# Editing a minibinder against a Strongyloidea sugar phosphate phosphatase

The target was a sugar phosphate phosphatase from Strongyloidea, or possibly one domain of it.

Target sequence: MYLKLTARVKKGELVFHDHRFWTYPQPYCEMKSFAPELYKELAEASIIIFKGDLNYRKLVGDREWPYETPFKTALCGFLPAPVLAVRTLKAETVAGLPEDVAERMRNEPDRKWMITGDYGVAQLAF

Starting binder: MRKKKKKMKIIILMNDDDDPSYYNYKVNNEEKFYELIKKIFKEIIKFKFKLDDIEKEFKELLRKL

Computed backbone of the complex, before any changes:
Amino acid sequence: MYLKLTARVKKGELVFHDHRFWTYPQPYCEMKSFAPELYKELAEASIIIFKGDLNYRKLVGDREWPYETPFKTALCGFLPAPVLAVRTLKAETVAGLPEDVAERMRNEPDRKWMITGDYGVAQLAF
Amino acid sequence: MRKKKKKMKIIILMNDDDDPSYYNYKVNNEEKFYELIKKIFKEIIKFKFKLDDIEKEFKELLRKL
Repeated sequence: MYLKLTARVKKGELVFHDHRFWTYPQPYCEMKSFAPELYKELAEASIIIFKGDLNYRKLVGDREWPYETPFKTALCGFLPAPVLAVRTLKAETVAGLPEDVAERMRNEPDRKWMITGDYGVAQLAF
Repeated sequence: MRKKKKKMKIIILMNDDDDPSYYNYKVNNEEKFYELIKKIFKEIIKFKFKLDDIEKEFKELLRKL
């Protein structure tokens, strides 16, 4: 999936931007305070797509949530524009799971899903 | 009467273990923008779980765009 998106970038349809905040330790709910110019740039988007486990951890406040916590709640107010989070499950930090899915993930022997990377999520807030 | 100028901008932030960076994507063609959004949603719907809630939300978002 993400390889197809990367290929479209190389066709020259898109503009690349960089910012120091992406290397900072703060969760994204603190972005408006620490990097207001970046927050304003994100707010101009029709949609923001975050890919990857590190981005996900910062999206959900860099804290542990009950798996069933609504995804929008876990954003801790970070919503400059519609947010889509896509990640492979490689760590225990996740929110926004339906109750039946959350129970299945908790009951998987030895939490093998964190090692195998066999599962992923796509979560939308707006 | 002045129409609001829409921002046709998709921001994609990728974290790669070897090269953590982010990409900012701006699409200036409205038809290409909607085609790209629909393609992304179709790829995401193929994930094994958490898809039921997101299909309704995708349709609602597409109406706003």

All structures and outcomes here were computed rather than measured, and real binding may differ.

Variant 1. The binder edit F58Q put a polar amide in place of an aromatic ring in the second helix. The starting design had no reliable placement on the target, so the partners of F58 were unknown. The calculation disfavored the variant, which also lacked a reliable placement, and the start remained the current lead.

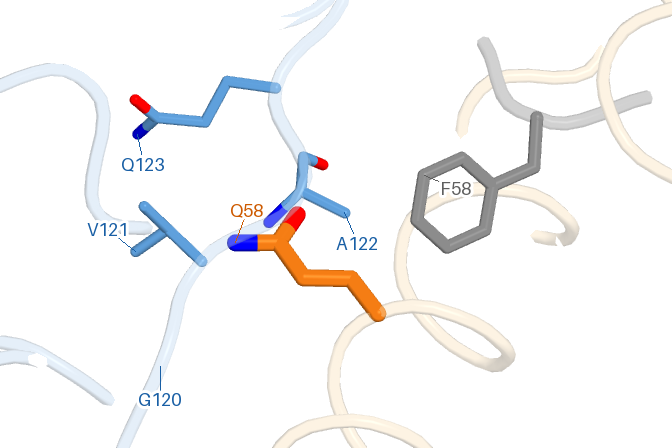
F58Q near target G120, V121, A122 and Q123, with the old binder overlaid on the new pose, the old side chain gray, the new one orange and target residues blue. These views use one predicted model apiece and draw its polar contacts as dashes; the discussion ignores those that don't recur across predictions.

Variant 2. K50S removed a positive charge from a binder loop with no assignable contacts. It was a poorer predicted binder and was dropped. Its position stayed uncertain, leaving the loss unexplained.

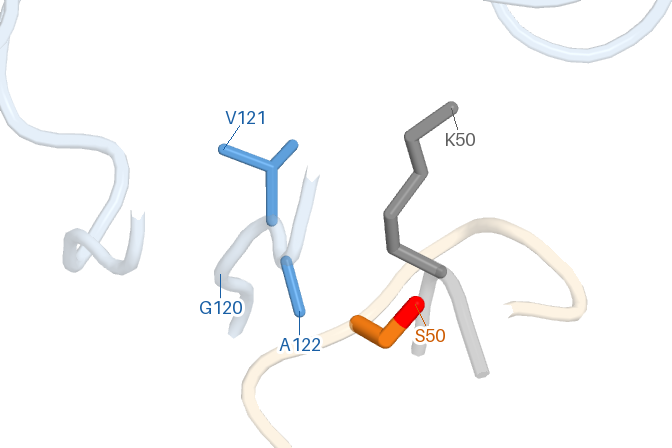
K50S near target G120, V121 and A122, with the old binder overlaid on the new pose.

Variant 3. I11V took a methyl group from an isoleucine in the binder's first strand, whose partners were likewise unknown. The result was a predicted loss, and no dependable interface emerged.

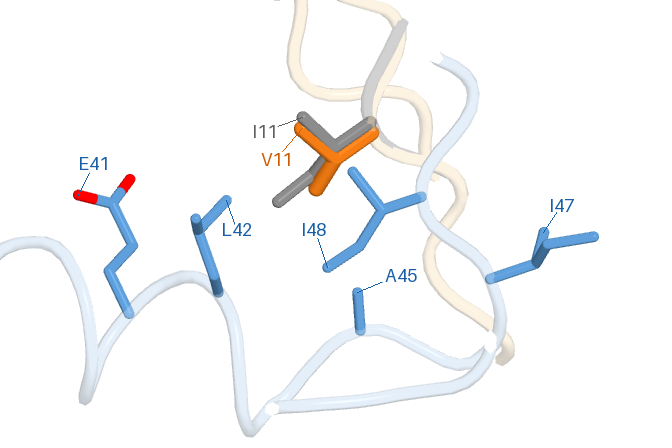
I11V with target E41, L42, A45, I47 and I48.

Variant 4. K7P replaced a loop lysine of unknown contacts with proline. The calculation was essentially indifferent, and the current lead stood. Although proline restricts the backbone, the binder's placement remained unresolved.

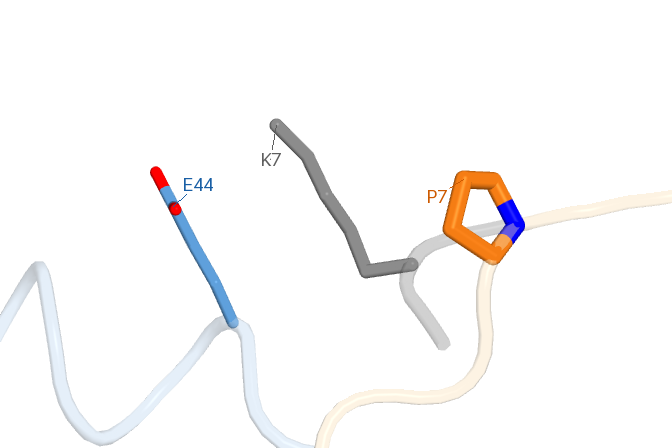
K7P with target E44.

Variant 5. K7R and K50E altered binder loops, while E43Q and K64N removed a charge from each helix. None of the old residues had established partners. The combination was disfavored, with no trustworthy complex to show why.

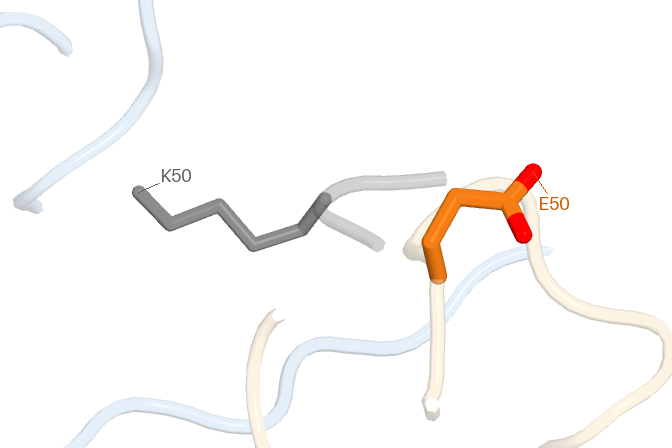
K50E, with the old binder overlaid on the new pose and no target residue near enough to draw.

Variant 6. L65V shortened the binder's last residue, whose contacts were undefined. This gave a poorer predicted binder, still without a settled position.

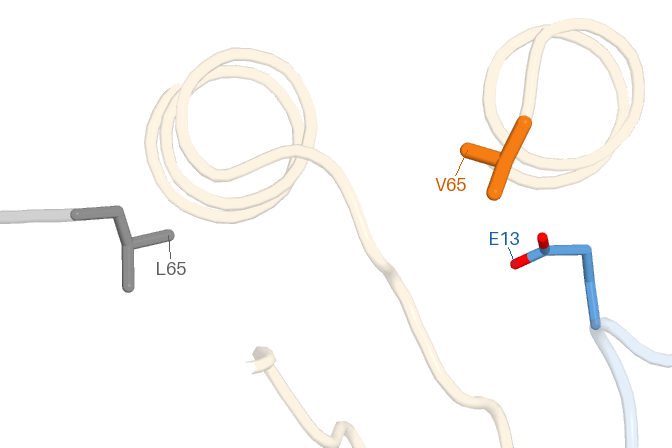
L65V near target E13, with the old binder overlaid on the new pose.

Variant 7. F47Y added a hydroxyl to a binder loop, and K64M removed a charge from the second helix. Neither old residue had known partners. A predicted loss followed, again without a dependable placement, so the start remained the current lead.

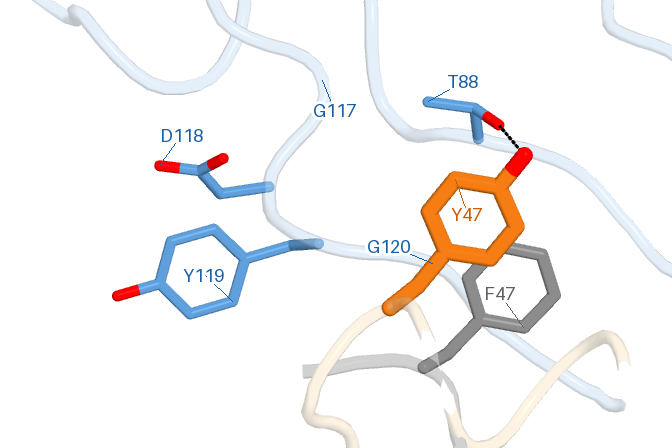
F47Y near target T88, D118, Y119 and G120, with the old binder overlaid on the new pose.

Variant 8. L13V put a smaller, beta-branched side chain in the binder's first strand, where L13 had no assignable contacts. The calculation favored it, and it became the current lead. The binder now took a defined position, with V13 against target W22 and F50. The V13 backbone hydrogen-bonded to target N55 and to the backbones of target I49 and K51. Valine's preference for strands probably supported this pairing of binder and target strands, and its size may have suited the neighboring rings.

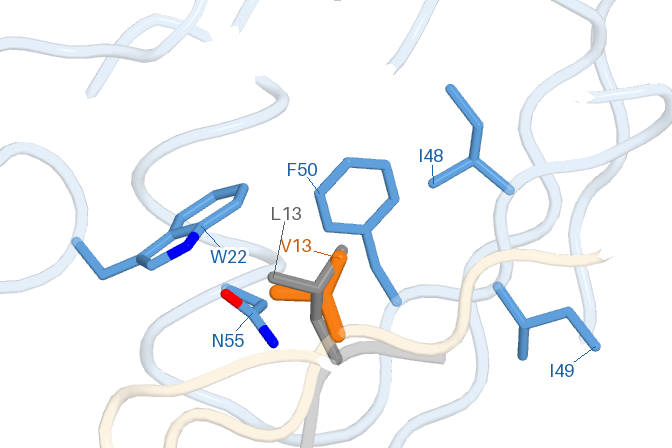
L13V with target W22, I48, I49, F50 and N55.

Variant 9. K5R, K9E, I11V and F33E came together. Binder K5 had no lasting contact, K9 lay against target E44 and A45, and binder F33 touched target S46. Binder I11 nestled among target E41, L42, A45 and I48, and both K9 and I11 paired with the target backbone. The predicted loss was large, and the variant was discarded. The defined placement vanished. Glutamate at position 9 may have repelled target E44, and the edits at 11 and 33 removed nonpolar surface, but the blame could not be apportioned.

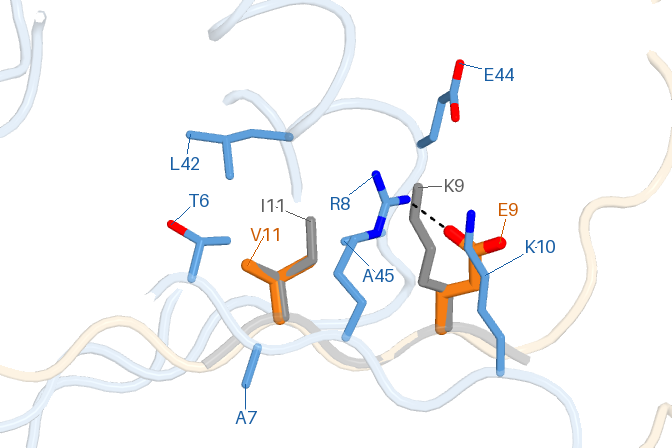
I11V and K9E with target residues including R8, K10, L42, E44 and A45.

Variant 10. M14I and Y22V changed the binder's strands, and F41V and I44F its first helix. M14 had touched target K51, while Y22 had met target H17, D18, W22, L38 and E41. Binder F41 had no stable partner, and I44 rested on target L84 and V86. The modelled interface improved, and all four edits were carried forward. I14 still touched target K51, and V22 kept only target H17 and W22, losing the tyrosine's hydrogen bonds. V41 reached target V86, and F44 spread across target L5, I49, K51 and V86. Binder I37 also gained target I47 and I49. The helix may have seated better on this largely hydrophobic surface, though no edit was tested alone.

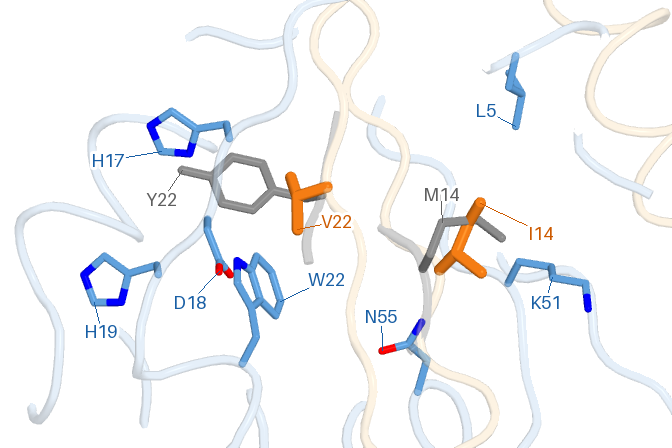
Y22V and M14I with target residues including H17, D18, W22 and K51.

Variant 11. The edits were Y25H, F33M, V41S and F49G. Binder Y25 had touched target L14, F33 target S46 and I47, and V41 target V86. Binder loop residue F49 had lain against target D118 and Y119, with backbone hydrogen bonds to D118 and G120. The calculation strongly disfavored this set, and the current lead stood. The binder shifted: H25 met target E13 and L14, but M33 and S41 only grazed the target, and G49 held no lasting contact. Binder F44 also lost target I49 and V86. Weaker helix packing and a more flexible loop were plausible, inseparable causes.

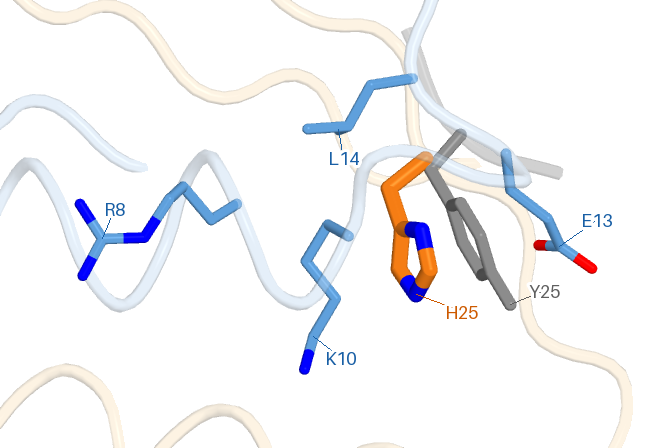
Y25H with target R8, K10, E13 and L14.

Variant 12. F47Y, this time alone, altered a binder ring that sat against target R87, T88, Y119 and G120. The modelled interface deteriorated, so phenylalanine stayed. Y47 touched only target T88 and D118, and contacts elsewhere were rearranged. The site may have lacked room or a hydrogen-bond partner for the hydroxyl.

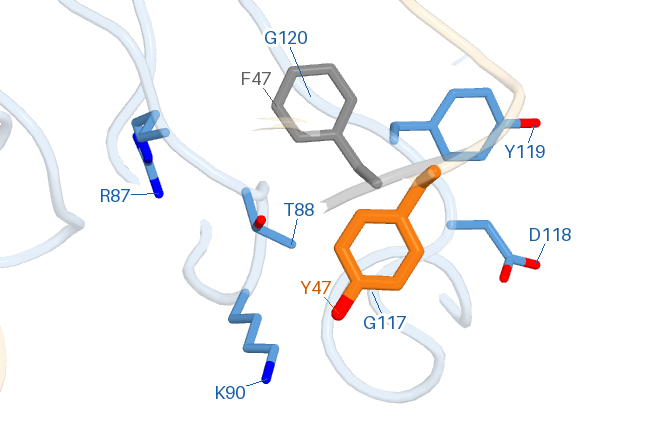
F47Y with target residues including R87, T88, D118, Y119 and G120.

Variant 13. M8Y replaced a methionine in the binder's first strand that touched target S46. It brought a predicted gain and became the current lead. Y8 touched the same serine, so the contacts did not explain the gain, although tyrosine's suitability for strands may have helped.

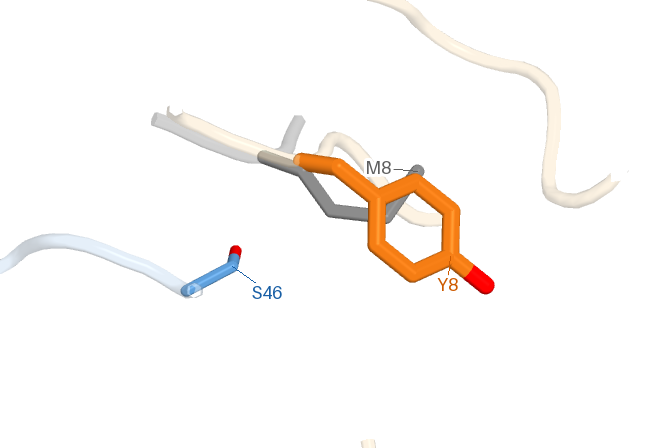
M8Y with target S46.

Variant 14. Y25I changed the binder's second strand and L61Y its second helix. In the current lead, Y25 touched target V9, and L61 lay against target P82, L124 and F126. This was a better predicted binder, and both edits were kept. I25 only brushed target L5. Y61 retained the leucine's partners, added target I47 and hydrogen-bonded to the backbone of target S46, while binder D52 gained a hydrogen bond to target Q123. Tyrosine's reach and polar tip offered a likely explanation, but Y25I could also have contributed.

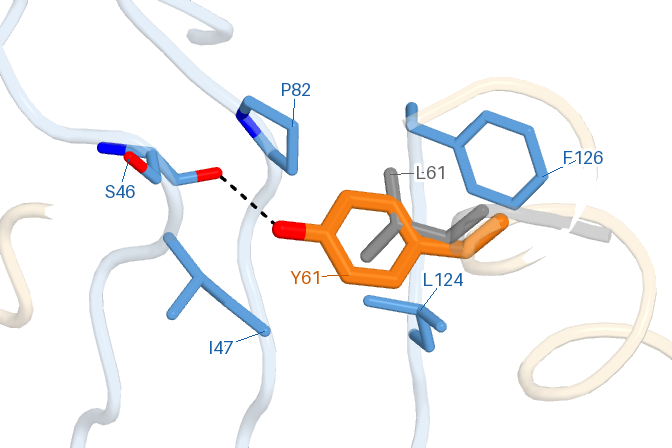
L61Y with target S46, I47, P82, L124 and F126.

Variant 15. D52I replaced a binder loop aspartate that touched target V121 and hydrogen-bonded to target Q123 and the A122 backbone. The prediction was about unchanged, and D52 stayed. I52 packed against target L97, V121 and Q123, so nonpolar contact perhaps offset the lost hydrogen bonds.

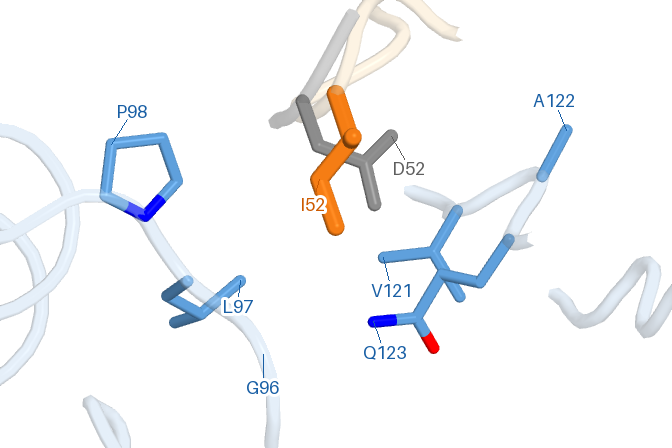
D52I with target residues including L97, V121, A122 and Q123.

Variant 16. F33Y added a hydroxyl to a ring in the binder's first helix that rested on target S46 and I47. It made no appreciable difference to the calculation and was not kept. Y33 had the same partners, suggesting that the hydroxyl was tolerated but added little.

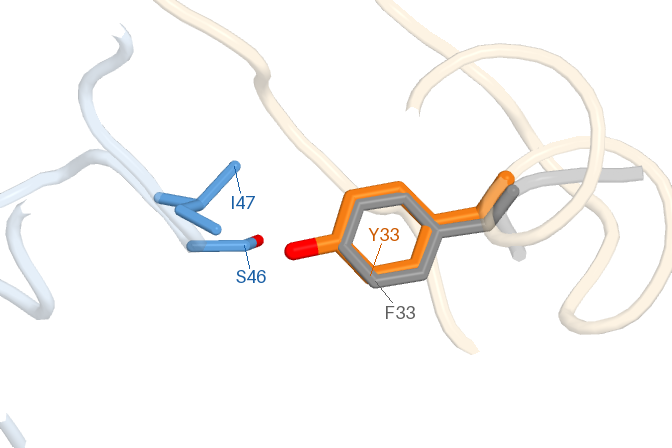
F33Y with target S46 and I47.

The best design was variant 14, a far better predicted binder than the start, with a confidently modelled interface. It carried M8Y, L13V, M14I, Y22V, Y25I, F41V, I44F and L61Y.

Final binder: MRKKKKKYKIIIVINDDDDPSVYNIKVNNEEKFYELIKKIVKEFIKFKFKLDDIEKEFKEYLRKL

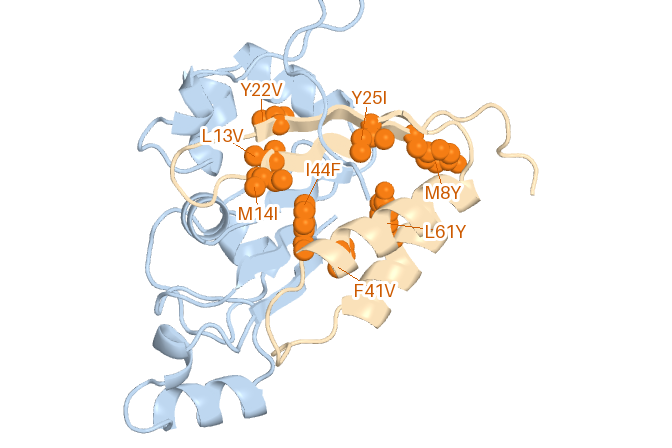
The final complex, with the target pale blue, the binder pale orange and side chains that differ from the start as orange spheres.

The predictions favored a binder whose first strand paired with the target backbone from S46 to K51. On that strand, binder K9 formed a salt bridge with target E44, binder I11 supplied hydrophobic packing, and the compact V13 fitted against target W22 and F50. Valine at 13 and tyrosine at 8 were the only gains traced to single edits.

Beyond the strand, the favored designs covered target I47, I49, L84 and V86 with a hydrophobic helix face that included binder I37, a small V41 and an aromatic F44. The binder loop bearing F47, F49 and L51 combined large nonpolar side chains with backbone bonds to target D118 and G120. Binder Y61 offered a ring to target P82, L124 and F126, and a hydrogen bond to the target S46 backbone. Support for the choices at 41, 44, 49 and 61 came only from combined edits, while position 33 tolerated tyrosine and position 52 isoleucine.

The calculation argued against tyrosine at binder position 47. It strongly disfavored combinations that included glutamates at 9 and 33, or serine at 41 with glycine at 49.